The target is a GIY-YIG nuclease family protein from Enterobacterales.

Target sequence: MMEHLYIAKVRNIHTGTCYVKLGYSSNVIQRMKQLITHNIHFEYSEFQLFEHESKLIGYIHDERRVHNLFSRFRAGIRKNVMPDGNTECYDSLYRHDITTQLEKIGYHCIYDEAVEVMNPVNMFIWQ

Starting binder: NSKKRRRLRRRQEALQQYADAMEEDDDEDEDDDGDDDEAFRRRRKERFIPLMLSILQALLRSLQ

Modelled complex:
């Protein structure tokens, strides 16, 4: 089992409103595929993946801790609009604050879609 | 030895996650009766396949 925390931009395709989401997965490739292909109201983009410097498991508890720290800044998306993850979204302005908190806990970004997509040859450069 | 075994297991798991994700893509065409739009379905495929590969490469790079 391989755990990750992820951050993504989430856009409501009907209103154009953008949020930042903090999530957890034990199968990150499948999770990203689901987020891209199964959401008909929200577009996910700008993915970042995080690993802890020493922990291999227990990431879900750290995710909850960060959500609790930012709970008053939740976007307030109704569950009938976003049935899965509606309480995990924040105003886009909080992305940096959230990533800073993850780093304080000991997480490092191991994948940043903005960097990877901007350099298409990066897929063949792994040294 | 335990570190080497753990790294091998992580590599194998990352490759398995990628293979599983690509296999499911082959089976989805008929059930997604498409809110009609071949262009929409194609745009999703064109985005997620490169993304999945880039994530796999990052996982292989990040061996703890």
């Amino acid at each position: 089992m391989m755990e990750h925390l992820y951050i993504a931009k989430v856009r409501n395709i009907h209103t154009g409103t953008c949020y930042v989401k903090l999530g957890y997965s034990s199968n990150v490739i499948q999770r990203m595929k689901q987020l891209i292909t199964h959401n008909i109201h929200f577009e996910y983009s700008e993915f970042q993946l995080f690993e802890h410097e020493s922990k291999l498991i227990g990431y879900i508890h750290d995710e909850r801790r960060v959500h609790n720290l930012f709970s008053r800044f939740r976007a307030g998306i109704r569950k009938n609009v976003m049935p899965d993850g509606n309480t995990e979204c924040y105003d886009s302005l909080y992305r940096h604050d959230i990533t800073t908190q993850l780093e304080k806990i000991g997480y490092h970004c191991i994948y940043d879609e903005a960097v990877e997509v901007m350099n298409p040859v990066n897929m063949f450069i792994w040294q | 030895n335990s570190k080497k075994r753990r790294r091998l297991r992580r590599r194998q798991e990352a490759l398995q996650q990628y293979a599983d994700a690509m296999e499911e893509d082959d089976d989805e065409d008929e059930d997604d009766d498409g809110d009609d739009d071949e262009a929409f379905r194609r745009r999703r495929k064109e985005r997620f396949i490169p993304l999945m590969l880039s994530i796999l490469q990052a996982l292989l790079r990040s061996l703890q």

Every structure and binding effect here is computed; none is measured.

Round 1. Binder E13 touches target M1 and M2, binder E24 target Q30, binder R47 target I36, Y44 and E113, and binder L51 target I36, F47, Y111 and E113. True or false: would E13->L, E24->K, R47->E and L51->I boost affinity?

Result: False; predicted affinity goes down. Binder E47 loses arginine's salt bridge and approaches the similarly negative target E43, while binder I51 keeps only target I36. Repulsion and thinner packing may both contribute.

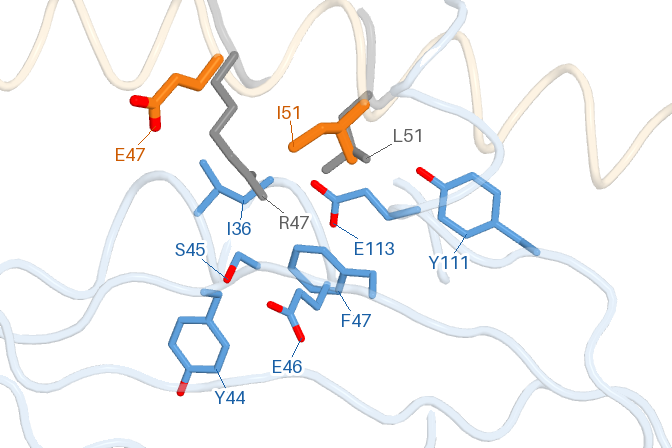
L51->I and R47->E near target I36, Y44, F47 and E113, with old side chains gray, new ones orange and target residues blue. Each close-up shows one of several predicted models, with close polar atoms joined by dashes; some don't hold up in repeat predictions, and the text doesn't count them.

Round 2. In the starting binder, E24 hydrogen-bonds to target Q30, I55 rests against target M32, L49 and Y111, and S62 meets target E51 and I110. What is the expected outcome of E24->Q, I55->V and S62->L?

Result: Probably diminished binding. Binder Q24 and V55 retain their partners, but L62 finds none, and the second helix loses packing against target M123. No single substitution can be blamed.

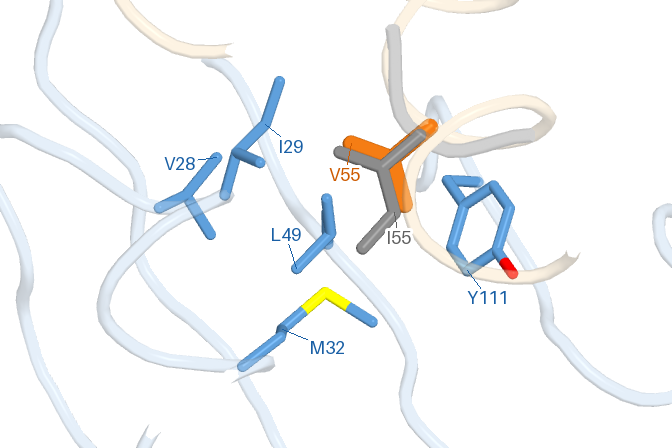
I55->V beside target I29, M32, L49 and Y111.

Round 3. Binder A14 grazes target M2 and I29, binder E24 bonds to target Q30, and binder Q57 lies against target M123. Does binding get worse or better with A14->V, E24->Q and Q57->R?

Result: Better, most likely, and this becomes the incumbent. Binder Q24 and R57 contribute little contact, but V14 settles against target M2, and binder F40 gains target I13 and I40. Added hydrophobic packing may outweigh the losses.

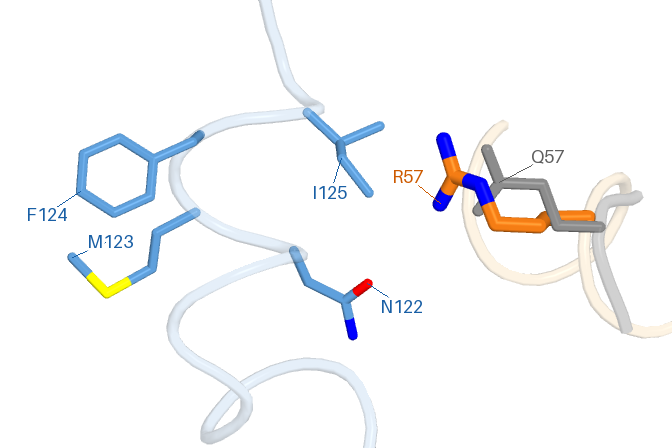
Q57->R near target N122, M123, F124 and I125.

Round 4. Binder A21, in the first helix, hydrogen-bonds through its backbone to target K33; binder G34 and L56 have no lasting target partners. Are A21->T, G34->S and L56->Y together favourable or unfavourable?

Result: Strongly unfavourable in the prediction. Binder T21 adds packing against target I29 and K33, while binder S34 and Y56 stay unengaged. Some packing disappears elsewhere, but the contacts hardly explain so large a drop.

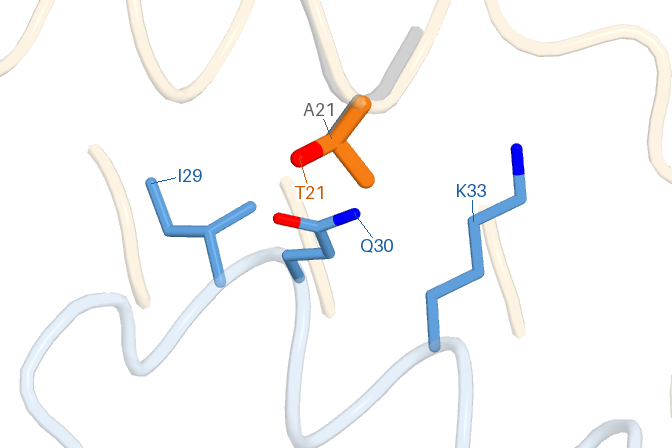
A21->T beside target I29, Q30 and K33.

Round 5. Along the binder's second helix, F40 touches target I13, I40 and E43; M52 target I29, M32 and K33; I55 target M32 and Y111; and R61 target I110 and E116. What consequence do F40->L, M52->Y, I55->N and R61->Y have?

Result: Predicted binding becomes much weaker, with no reliable placement of the binder. Polar asparagine facing a hydrophobic patch is one plausible cause, and losing the salt bridge to target E116 is another.

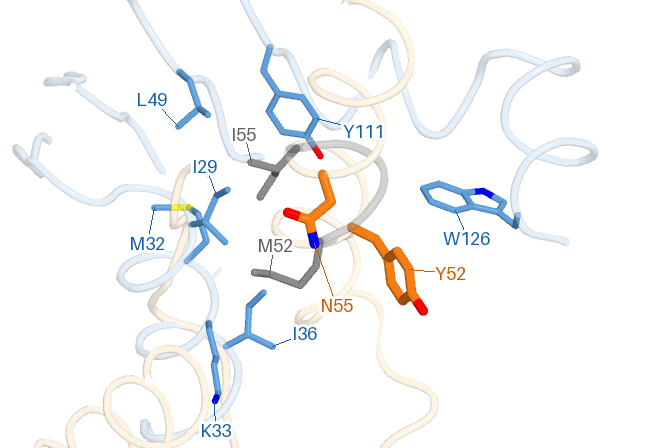
M52->Y and I55->N laid onto the earlier pose, near target I29, M32, K33 and Y111.

Round 6. Binder loop residue Q24 brushes target Q30 and K33; binder E30 and L63 make no consistent contact. True or false: would Q24->N, E30->Y and L63->Y raise affinity?

Result: False; modelled affinity falls. Binder N24 makes a backbone hydrogen bond to target K33, and binder Y63 engages target M2, H4 and E51. However, binder L59 leaves target H4, so the new contacts may come at the expense of old ones.

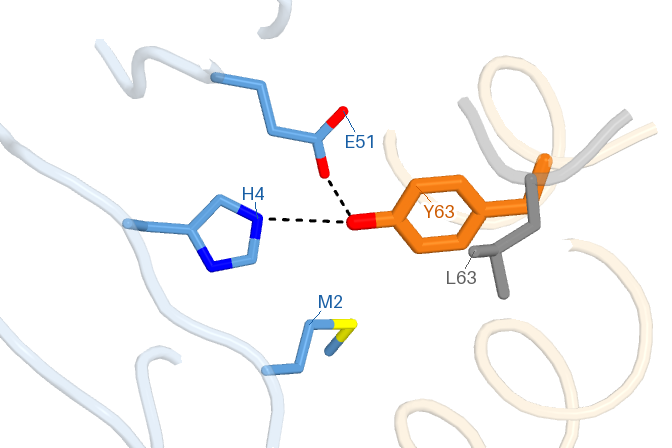
L63->Y beside target M2, H4 and E51.

Round 7. Binder R10 skims target M2 and L56, and binder D26 has no stable partner. Binder R43 pairs with target E43 but sits near the positive target R11. What outcome should we expect from R10->V, D26->I and R43->Q?

Result: Probably diminished binding. Binder V10 gains packing on target M2, and binder I26 stays free. Binder Q43 removes both the repulsion and the salt bridge, possibly a poor trade here.

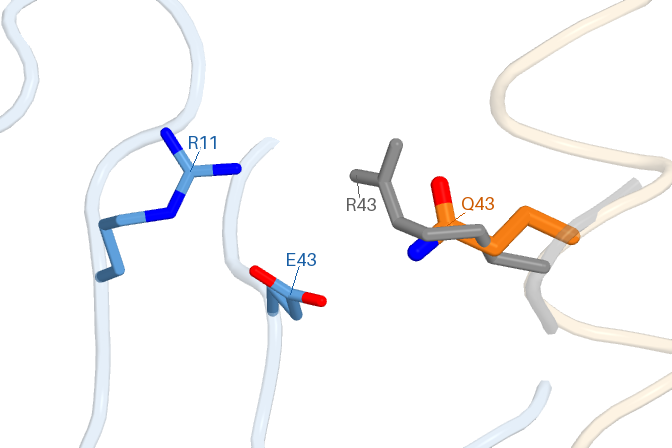
R43->Q near target R11 and E43.

Round 8. Binder Y18 leans on target I29, binder F48 on target K33 and T37, and binder I55 on target M32 and Y111. Can you tell whether binding gets worse or better with Y18->Q, F48->Y and I55->K?

Result: Much worse, most likely, and the bound arrangement becomes uncertain. Each substitution adds polarity at a packing site; burying lysine's charge is probably especially costly.

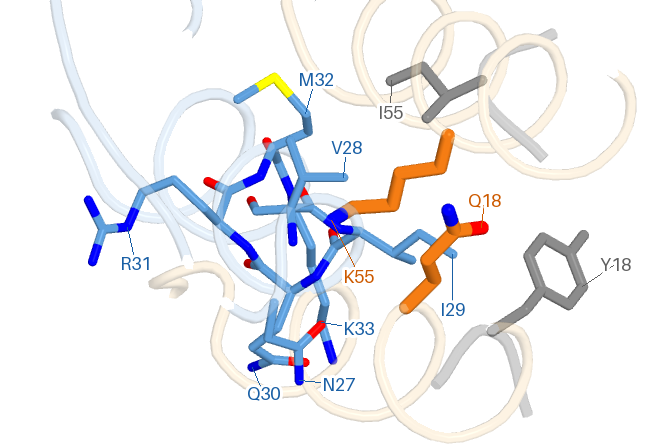
I55->K and Y18->Q laid onto the earlier pose, near target V28, I29, M32 and K33.

Round 9. The backbone of binder A21 bonds to target K33. Binder M52 covers target I29, M32 and K33, and binder I55 meets target M32 and Y111. Is the combination of A21->T, M52->A and I55->V favourable or unfavourable?

Result: Favourable, by prediction, and all three carry forward. Binder T21 adds packing on target I29, Q30 and K33, and binder V55 adds target I29 and L49. Binder A52 scarcely reaches the target, yet binder F48 and L51 both gain target M32. Smaller side chains may let the helix sit closer. Threonine and valine also appeared in losing rounds, so context seems to matter.

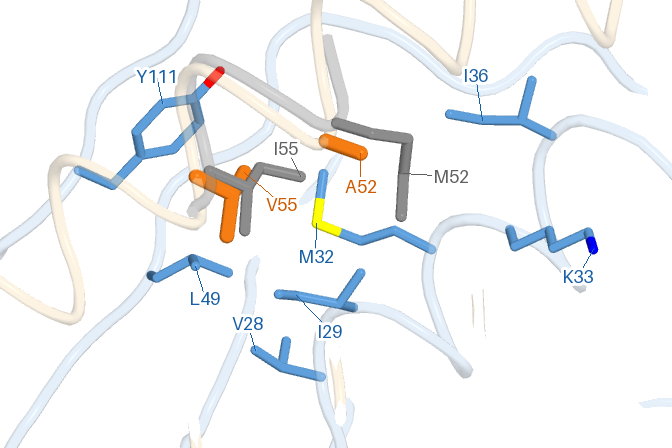
I55->V and M52->A beside target I29, M32, L49 and Y111.

Round 10. Binder T21 and V55 hold the contacts just described. Binder R44 bonds to the target backbone at I36, N39 and F42, and binder L51 touches target M32, F47 and E113. What do T21->K, R44->V, L51->I and V55->W do to binding?

Result: Computed binding becomes much weaker, and no dependable pose emerges. Valine cannot supply arginine's side-chain hydrogen bonds, and tryptophan may overfill its site.

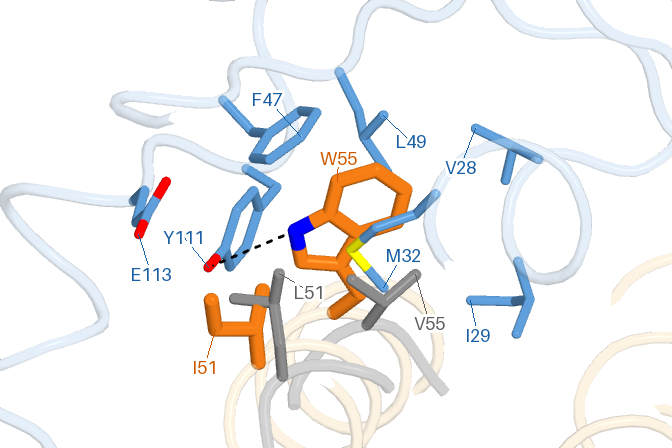
V55->W and L51->I near target M32, F47, L49 and Y111.

Round 11. Binder E13 hydrogen-bonds to the backbone of target M1, and binder S62 to target E51; binder A19 and D20 lack steady partners. True or false: would E13->I, A19->R, D20->E and S62->L boost affinity?

Result: True, predicted affinity goes up, giving a new incumbent. Binder I13 rests on target M2 and binder L62 on target I110, while binder R19 and E20 remain unengaged. Binder R44 also gains target I40. Hydrophobic packing at the edges may help, although the same leucine found no partner in round 2.

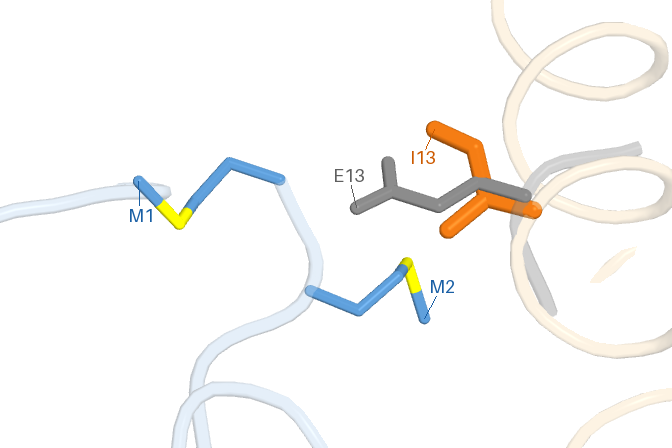
E13->I beside target M1 and M2.

Round 12. Binder loop residues D29 and E30 have no settled target contact, and binder L63 only grazes target M2. What is the expected outcome of D29->E, E30->I and L63->N?

Result: Probably diminished binding. None of the new residues engages the target. Salt bridges appear elsewhere while binder R44 lets go of target I40, leaving the cause unclear.

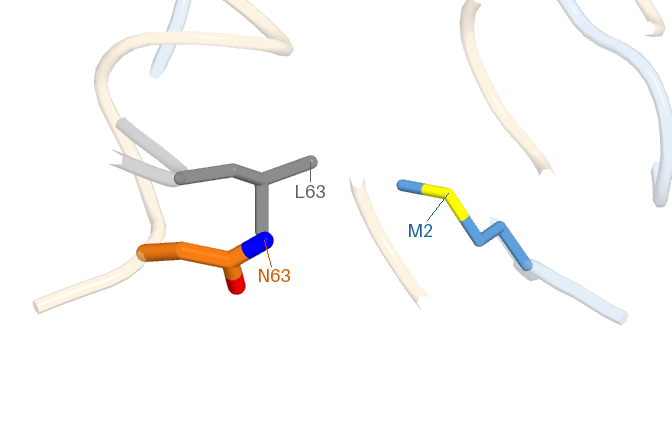
L63->N near target M2.

Round 13. Binder R44 grips the target backbone at I36, N39, I40 and F42. Binder R47 meets target I36, Y44 and E113, binder A58 target Y111, and binder R61 target E116. Is binding worse or better with R44->F, R47->V, A58->Q and R61->L?

Result: Far worse, most likely, with no trustworthy bound structure. Replacing these arginines removes their capacity for side-chain hydrogen bonds and salt bridges, which probably anchor the helix.

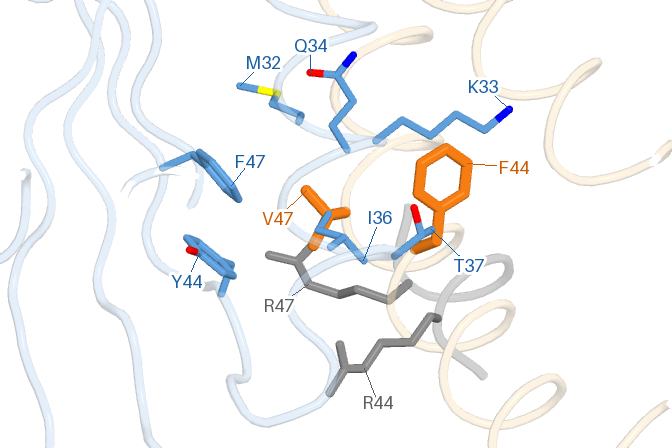
R44->F and R47->V laid onto the earlier pose, near target I36, T37, Y44 and F47.

Round 14. Binder V14 touches target M2, and binder F48 spans target I29, M32, K33 and I36. Binder A52 and R57 brush target I29 and M123, respectively. Would you call V14->A, F48->L, A52->I and R57->E favourable or unfavourable?

Result: Strongly unfavourable, as modelled. Binder L48 keeps only target K33 and I36, and binder A14 and E57 offer little contact. Binder I52 gains target I29 as binder Y18 loses it. Removing the ring while enlarging its neighbour may undo the closer fit.

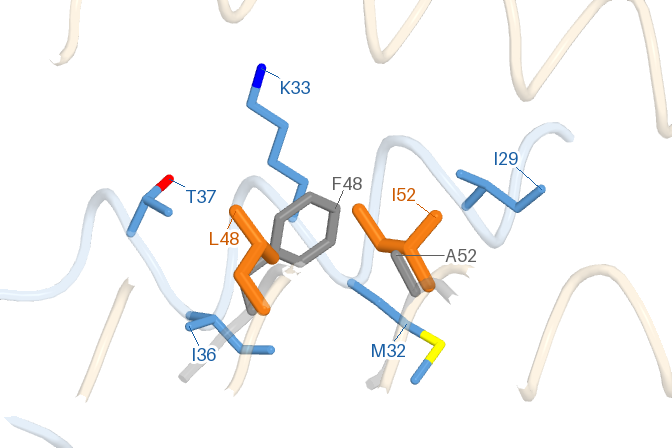
F48->L and A52->I beside target I29, M32, K33 and I36.

Round 15. Binder D36 and K45, in the second helix, have no regular target partners; binder L63 lightly touches target M2. What consequence do D36->G, K45->N and L63->N have?

Result: Predicted binding becomes weaker. Binder N63 bonds to target E116 and binder N45 skims target T37, but binder R44 loses target I40 and binder F48 loses target I29. Glycine and asparagine suit helices poorly and may loosen this one.

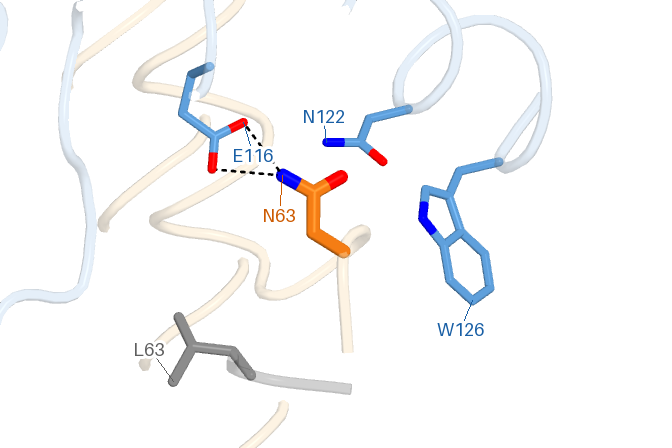
L63->N near target E116, N122 and W126, with the old binder laid onto the new pose.

Round 16. Binder Y18, F48 and V55 all meet target I29. Binder F48 also covers target M32, K33 and I36, and binder V55 target M32, L49 and Y111. True or false: would Y18->W, F48->D and V55->M increase affinity?

Result: False; computed affinity drops sharply. Binder W18 keeps target I29, and binder M55 adds target F47. Binder D48 forms a salt bridge with target K33 but abandons the hydrophobic partners, suggesting that a charge pair cannot replace the ring's packing.

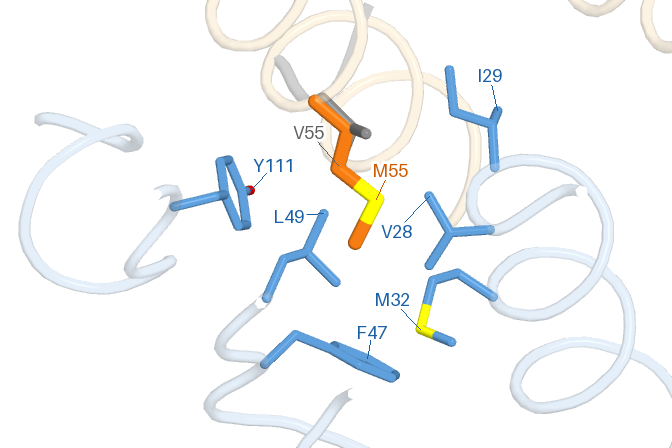
V55->M beside target I29, M32, F47, L49 and Y111.

The best design is the incumbent from round 11. It combines the substitutions of rounds 3, 9 and 11 and is predicted to bind far better than the start.

Final binder: NSKKRRRLRRRQIVLQQYRETMEQDDDEDEDDDGDDDEAFRRRRKERFIPLALSVLRALLRLLQ

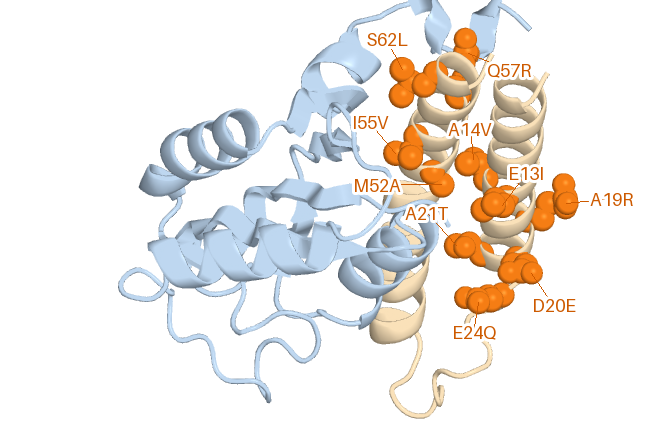
The final complex, with the target pale blue, the binder pale orange and side chains that differ from the start as orange spheres.

What does this target want? Because substitutions come in groups, each preference is an inference. The predictions favour a snug hydrophobic face on the binder's second helix: aromatic F48, L51, small A52 and compact V55, facing target I29, M32, I36, F47, L49 and Y111. Around it they favour binder arginines, with R44 bonding to the target backbone and R47 and R61 pairing with target E113 and E116.

At the edges, the predictions favour binder I13 and V14 against target M2, binder Y18 and T21 against target I29, and binder L62 against target I110. They disfavour designs that lose the anchoring arginines or the ring at binder 48, or that put polar, charged or very bulky residues at binder 55. New peripheral contacts are not expected to compensate for disturbing that core.